# Mutating a minibinder against a Chloroflexota HNH endonuclease

The target is an HNH endonuclease from Chloroflexota.

Target sequence: MSKRCPQCGAIFLSGEQCRVRFDLCLALEFEHPMTFGAVHHLTVACYMIQHNAYARDGWLEARKMVVQFVHDGVTPAEARKQNRSRFHSGQRKWRVTKGVKLSEFDTITWTRTIADVRLDDPEVYCADIKLWATHVLADTEPLLRRIGPASPIP

Starting binder sequence: MSDYEKYAKKFVKEHPKDYKKLEKVFSDGTFDFEKLQKLMDEIKSPEQQNIFMRITDIIIIKNEEN

Structure prediction before any mutation:
């Protein structure tokens, strides 16, 4: 029936692709910024992490920020404040998208994907995006423990 | 063109000064965190911070495609 996404393993009943669903999610968020768009930072990070779209450094940093968003409940602005001293005293520039990709990406088994996000109404949508982010963190934890703490981030 | 691409282009056209400021933060896929933080600290309104966040993501997604 439908093809499995080669990067995150998502299966769509309609034969949809992950990028098409991502574009639908972003369109909802842009059209309804105060409701659907409340989770925009999670939607983008989860998609990019699950599709290895960041460069290695960007992938690792994005994951650290998702930890702050999910576990600490902080806003993007608050997360940047918490990280300021780390960037101030160390590397101030790093690659986000262009550069060497995370080579260990294919070892990750994903348990929830964008295919599991319902678009019915903003409360359901936002809850599903937050659940997706929680699974992304859990699914990537074994890899992070294996490759070690290359950058000690809180 | 997807609906996202249409909204993103419209959003950038509605915020051209903000787009140019943020474009300078992301040079050839490289993120300058200190420059971004300085720009974000200058913004007092939550609505303007949200605009900057959305433009940042538009730039990142565009750079991934290239």
């Amino acid at each position: 029936m439908s093809k499995r996404c080669p990067q995150c393993g998502a299966i769509f009943l309609s034969g949809e692709q992950c990028r098409v669903r991502f574009d639908l999610c972003l369109a909802l968020e842009f059209e309804h910024p105060m409701t659907f768009g409340a989770v925009h930072h999670l939607t983008v990070a989860c998609y990019m992490i699950q599709h290895n779209a960041y460069a290695r450094d960007g992938w690792l940093e994005a994951r650290k920020m998702v930890v702050q968003f999910v576990h600490d409940g902080v806003t993007p602005a608050e997360a940047r404040k918490q990280n300021r001293s780390r960037f101030h005293s160390g590397q101030r520039k790093w690659r986000v998208t262009k550069g060497v990709k995370l080579s260990e990406f294919d070892t990750i088994t994903w348990t929830r994907t964008i295919a599991d996000v319902r678009l019915d109404d903003p409360e359901v949508y936002c809850a599903d995006i937050k659940l997706w982010a929680t699974h992304v963190l859990a699914d990537t934890e074994p890899l992070l423990r294996r490759i070690g703490p290359a950058s000690p981030i809180p | 063109m997807s609906d996202y691409e249409k909204y993103a282009k419209k959003f950038v056209k509605e915020h051209p000064k903000d787009y140019k400021k943020l474009e300078k933060v992301f040079s050839d896929g490289t993120f300058d965190f200190e420059k971004l933080q300085k720009l974000m600290d200058e913004i007092k309104s939550p609505e303007q911070q949200n605009i900057f966040m959305r433009i940042t993501d538009i730039i990142i997604i565009k750079n991934e495609e290239n």

All structures and binding effects described here are computed predictions, not measurements.

## F31Y and D57K

The binder's strand residue F31 pairs its backbone with target W94 and rests against W94 and V96. Binder D57, in helix 4, hydrogen-bonds to target H40 and touches V44. Modelled against the target, this variant loses affinity. It cannot be placed reliably, so the contacts offer no explanation, and neither mutation can be blamed alone.

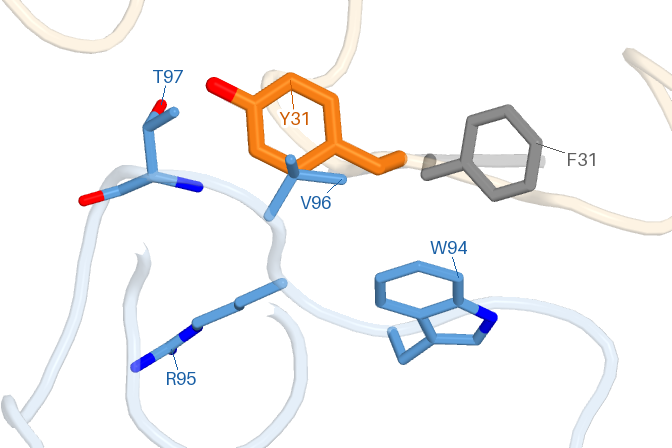
F31Y overlaid on the earlier pose, with the old side chain gray, the new one orange and target W94 to T97 blue. Dashes in these pictures mark polar contacts in a single prediction; a bond that most other predictions lack is treated as absent in the text.

## F11W

F11, in the binder's helix 1, lies against target F30. Following F11W, the target is predicted to be bound less well than by the starting design. The binding geometry is uncertain, though the larger indole may fit poorly here.

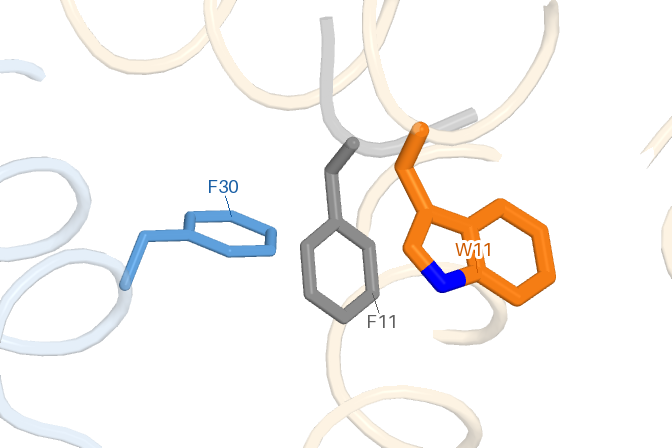
F11W beside target F30.

## R54V

Binder R54 reaches from helix 4 to target F30 and H40. Given R54V, the variant is expected to fall short of the starting design. No dependable arrangement emerges, but valine may be too short to cover those rings.

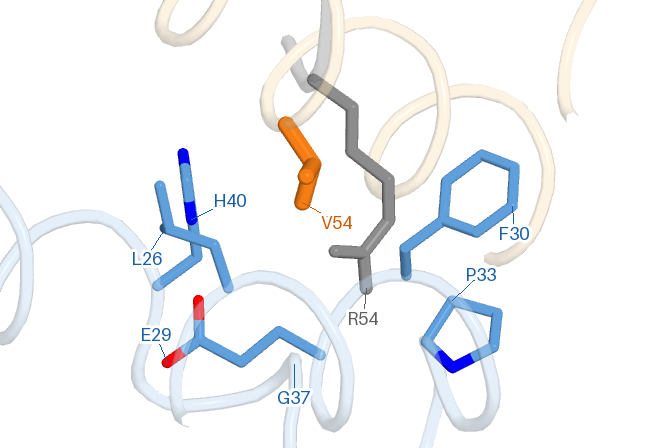
R54V near target F30, P33 and H40.

## R54F

The same arginine, against target F30 and H40, now becomes phenylalanine. Predicted binding improves, making this the best design so far. Binder F54 keeps both neighbours and adds target P33. A broad, uncharged ring probably suits this largely nonpolar patch, and offers reach that valine lacks.

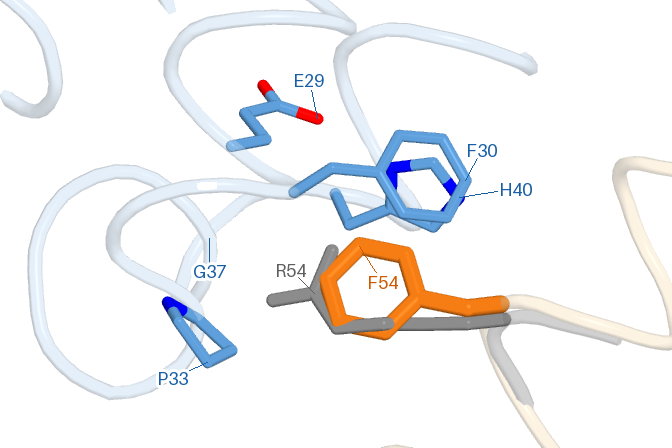
R54F among target F30, P33 and H40.

## E34I and F54A

Binder E34, in helix 3, touches target Q91, while binder F54 covers target F30, P33 and H40. The computed result is a large loss in affinity, and neither mutation is kept. The binder's placement becomes uncertain. Removing the ring is a plausible cause, although E34I may contribute.

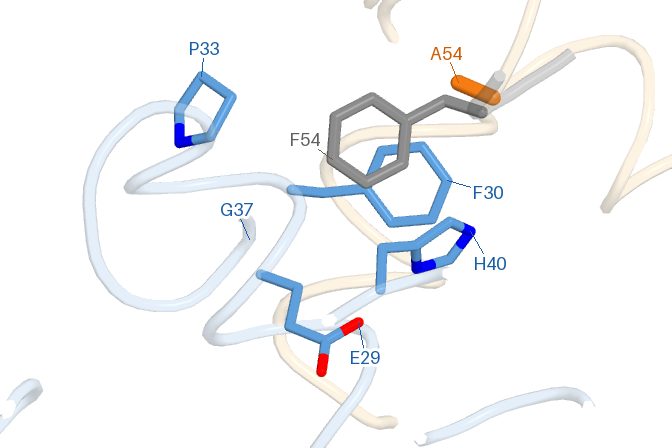
F54A overlaid on the earlier pose, near target F30, P33 and H40.

## D28F

The binder's loop residue D28 forms a salt bridge with target K98. After D28F, the target is predicted to be bound more weakly than by the best design so far. Phenylalanine only grazes the lysine, and binder Y7 and F11 lose contact with target A27 and F30, respectively. New contacts elsewhere apparently cannot compensate for these losses and the missing charge pair.

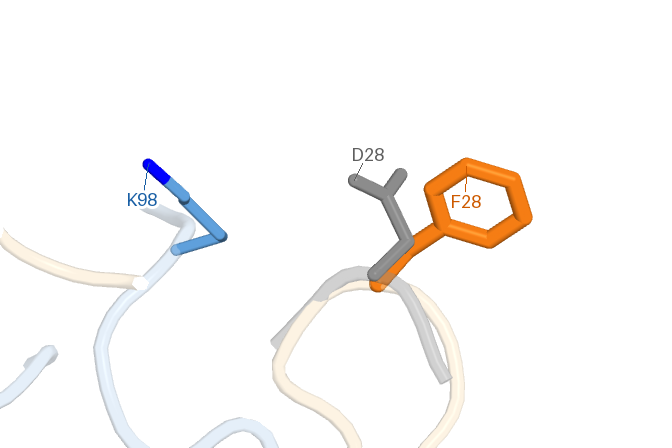
D28F beside target K98.

## D57N

Binder D57 hydrogen-bonds to target H40 and sits against V44. With asparagine here, the variant is expected to surpass the best design so far, and D57N is carried forward with R54F. The contacts are unchanged, so they do not explain the gain. Possibly a neutral amide costs less to bury than a carboxylate while supplying the same hydrogen bond.

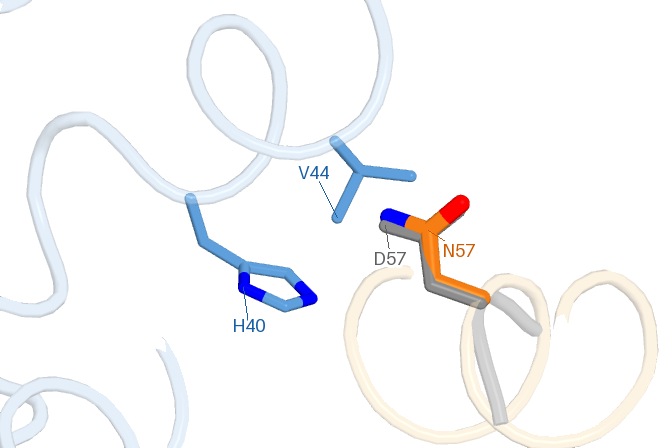
D57N beside target H40 and V44.

## T30I and F33E

Binder T30, on the strand, touches target K93. Binder F33, in helix 3, pairs its backbone with target R92 and also touches F87, Q91 and W94. Modelled binding improves, and both mutations are kept.

Binder I30 adds contact with target W94. Binder E33 gives up target F87 and Q91 but retains the backbone bond and gains a salt bridge to R92. Either charge pairing or isoleucine's added nonpolar surface could account for the gain.

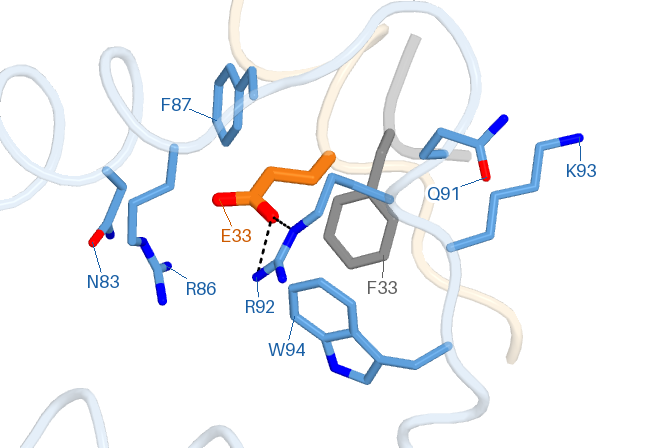
F33E among target F87, Q91, R92 and W94.

## Y4W and D28L

Binder Y4, in helix 1, lies against target D23, L26 and F30, and binder D28 now has a backbone hydrogen bond with target R95. This variant shows a large predicted loss in affinity and is set aside. Both new residues preserve those contacts, leaving the drop unexplained. As with D28F, removing an acid near the target's basic residues may hurt, but so might the bulkier tryptophan.

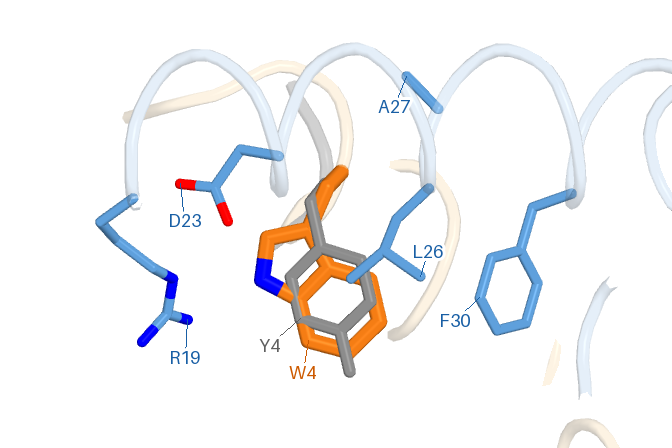
Y4W near target D23, L26 and F30.

## G29D and F31V

The binder's loop residue G29 pairs its backbone with target V96. Binder F31 does likewise with target W94 and touches W94 and V96. Following these mutations, the target is predicted to be bound more tightly, so both join the best design so far.

Binder D29 keeps the pairing, lies along target V96, T97 and K98, and hydrogen-bonds to their backbone and to the T97 side chain. Binder V31 retains its predecessor's contacts, suggesting that a ring is unnecessary there. The new network plausibly drives the gain, though it is not tested alone. Meanwhile, binder E33 loses its salt bridge.

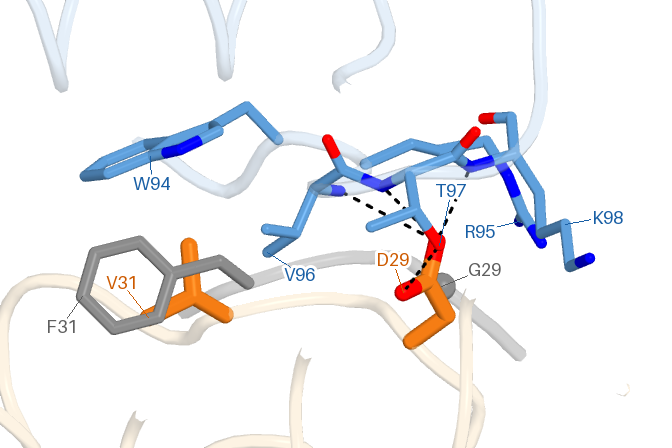
G29D and F31V along target W94 to K98.

## E64A

Binder E64, late in helix 4, touches target M48, A53 and T97 and has a backbone hydrogen bond with K98. Given E64A, the variant is expected to roughly equal the best design so far, which stays unchanged. Alanine retains only target T97, while binder I61 picks up target V44 and binder N66 bonds to target K98. The glutamate seems dispensable, perhaps because its neighbours compensate.

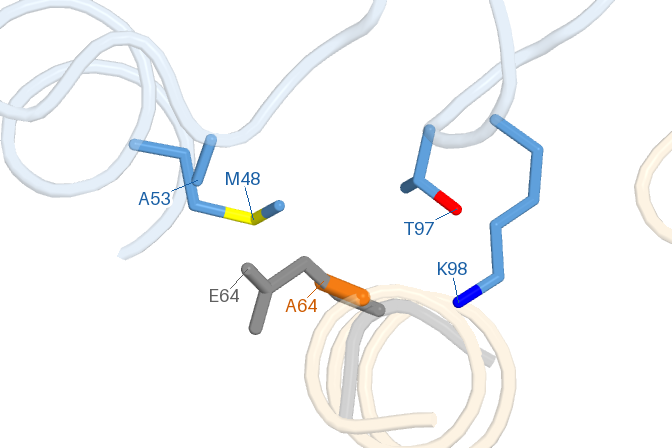
E64A near target M48, A53, T97 and K98.

## D29W and F54W

Binder D29 hydrogen-bonds along target V96 to K98, and binder F54 now covers target E29, F30, P33, G37 and H40. Predicted binding with tryptophan at both positions worsens. Binder W54 touches the same patch, whereas binder W29 keeps only the backbone pairing and contact with target K98. The lost hydrogen bonds are the likelier cause, but F54W may share responsibility.

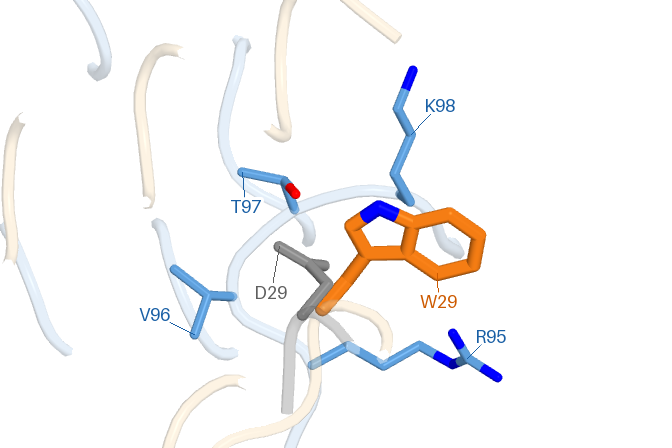
D29W beside target V96, T97 and K98.

## N57F

Binder N57 hydrogen-bonds to target H40 and contacts V44. Modelled against the target, variant N57F suffers a large loss in affinity. The ring additionally reaches target F22 and L26, but the hydrogen bond disappears. Binder I61 also loses target F22, and binder E64 loses target M48 and A53. The bulky ring may wedge the end of the helix away, so touching more residues locally need not help.

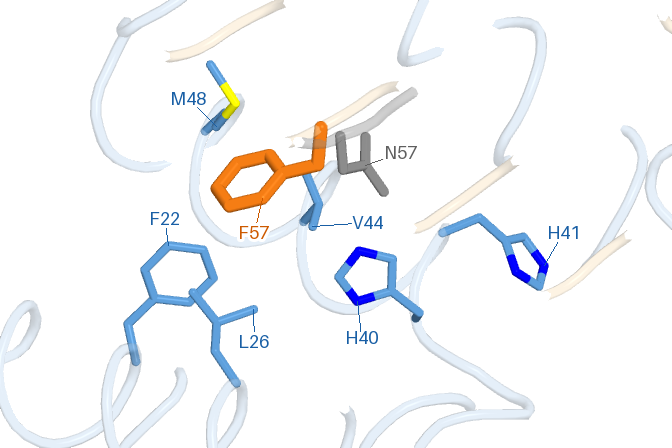
N57F among target F22, L26, H40 and V44.

## E34A and M40Q

In the binder's helix 3, E34 now has no lasting target contact, and M40 only brushes target A77. After both mutations, the target should be bound about equally well, according to the prediction, and neither is adopted. Binder A34 remains uninvolved, while binder Q40 meets target R84. Both positions appear peripheral, with gains and losses elsewhere perhaps cancelling.

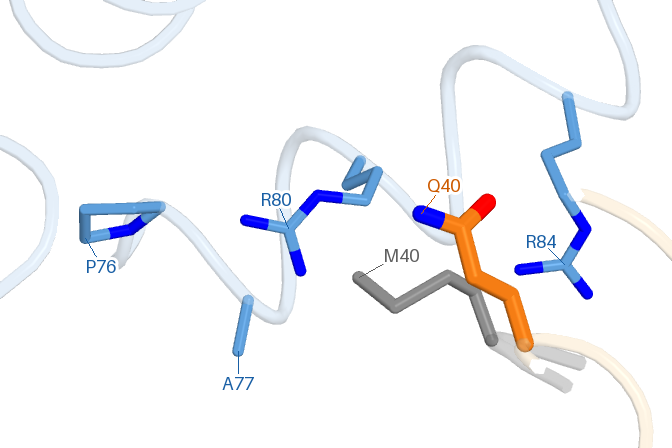
M40Q near target A77, R80 and R84.

## E64P

Proline replaces binder E64, which contacts target M48, A53, T97 and K98. The variant is expected to fall far short of the best design so far. Proline makes no persistent contact, and binder I61, N63 and E65 lose their interactions with target F22, K98 and R19, respectively. Since alanine is tolerated here, the likely problem is the backbone: proline lacks the amide hydrogen that sustains a helix.

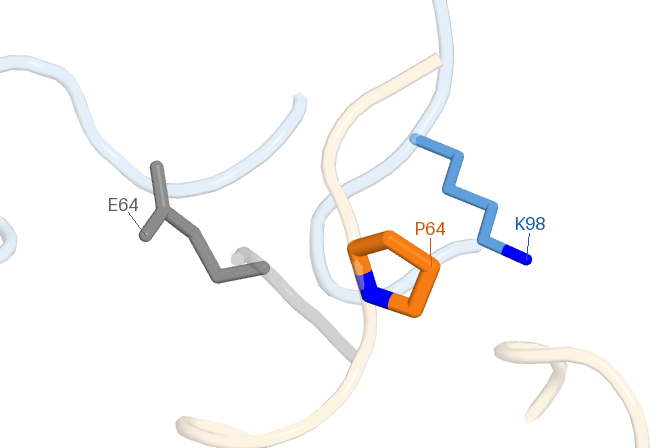
E64P near target K98, with the old binder overlaid on the new pose.

## D29N and F54Q

Binder D29 bonds along target V96 to K98, while binder F54 covers the patch around target F30, P33 and H40. Computed binding with these two amides worsens. Binder N29 keeps the backbone pairing and the bond to target T97 but loses the other bonds to the target's backbone. Binder Q54 hydrogen-bonds to the backbone of target E29 and F30 but leaves P33 and G37. Either could matter: asparagine accepts hydrogen bonds less well than aspartate, and glutamine offers less nonpolar surface than phenylalanine.

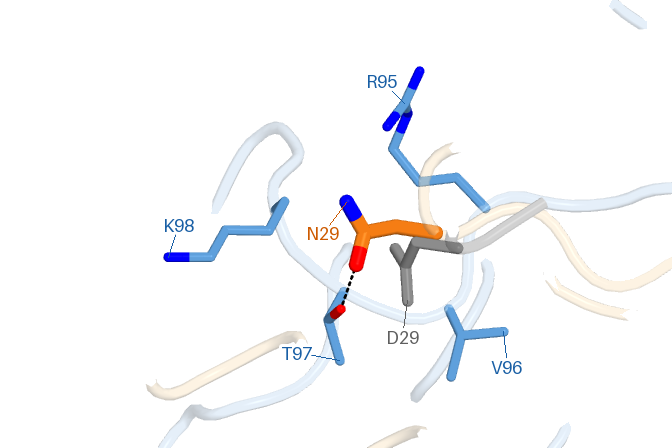
D29N beside target V96, T97 and K98.

## F54D and E64P

Both mutations fall in the binder's helix 4, at F54, against target F30, P33 and H40, and at E64, against target M48, A53 and T97. The prediction is a large loss in affinity, with no trustworthy placement. E64P is already very damaging alone, so any extra cost of putting a charge on the nonpolar patch cannot be separated out.

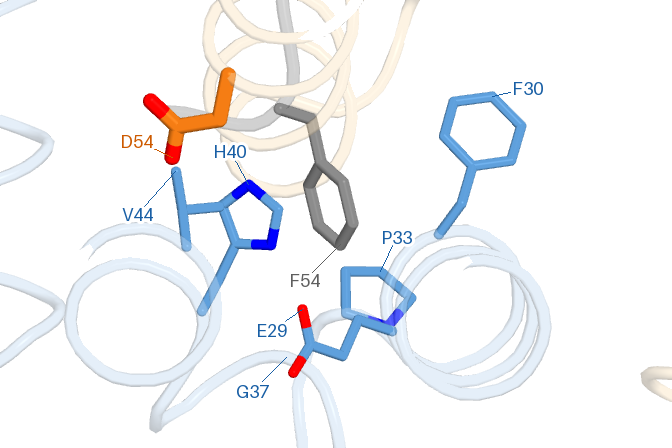
F54D near target E29, F30, P33 and H40.

## The resulting design and what the target favors

The overall best design carries G29D, T30I, F31V, F33E, R54F and D57N, and is predicted to bind far better than the start, with a confidently modelled interface.

Final binder sequence: MSDYEKYAKKFVKEHPKDYKKLEKVFSDDIVDEEKLQKLMDEIKSPEQQNIFMFITNIIIIKNEEN

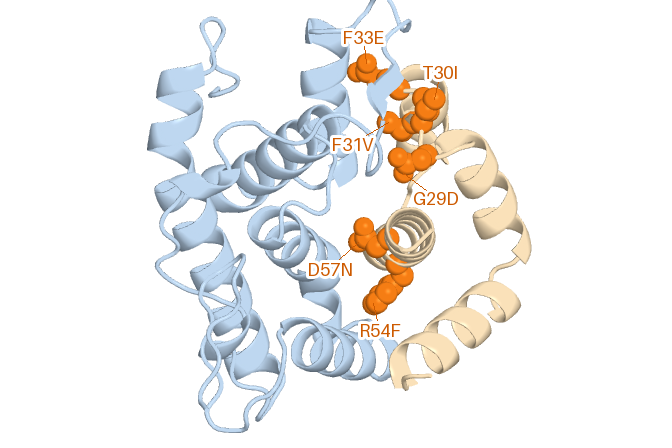
The final complex, with the target pale blue, the binder pale orange and the mutated side chains as orange spheres.

On the binder's helix 4, the predictions favor phenylalanine at 54, covering target F30, P33 and H40, and a small, neutral hydrogen-bonding residue at 57, facing target H40. These preferences are the best supported, because single mutations isolate them. Binder Y4, Y7 and F11 also surround target F30, and neither variant that puts tryptophan there helps.

Along target R92 to K98, the predictions favor backbone pairing through binder positions 29, 31 and 33. The preferred side chains are aspartate at 29, branched nonpolar residues at 30 and 31, and glutamate at 33, although these gains all come in pairs. Keeping the binder's acid at 28 is also favored.

Binder positions 34, 40 and 64 tolerate some change. The predictions argue against proline at 64, a bulky ring at 57 and short side chains at 54, and more tentatively against polar residues at 54 or replacing the aspartate at 29.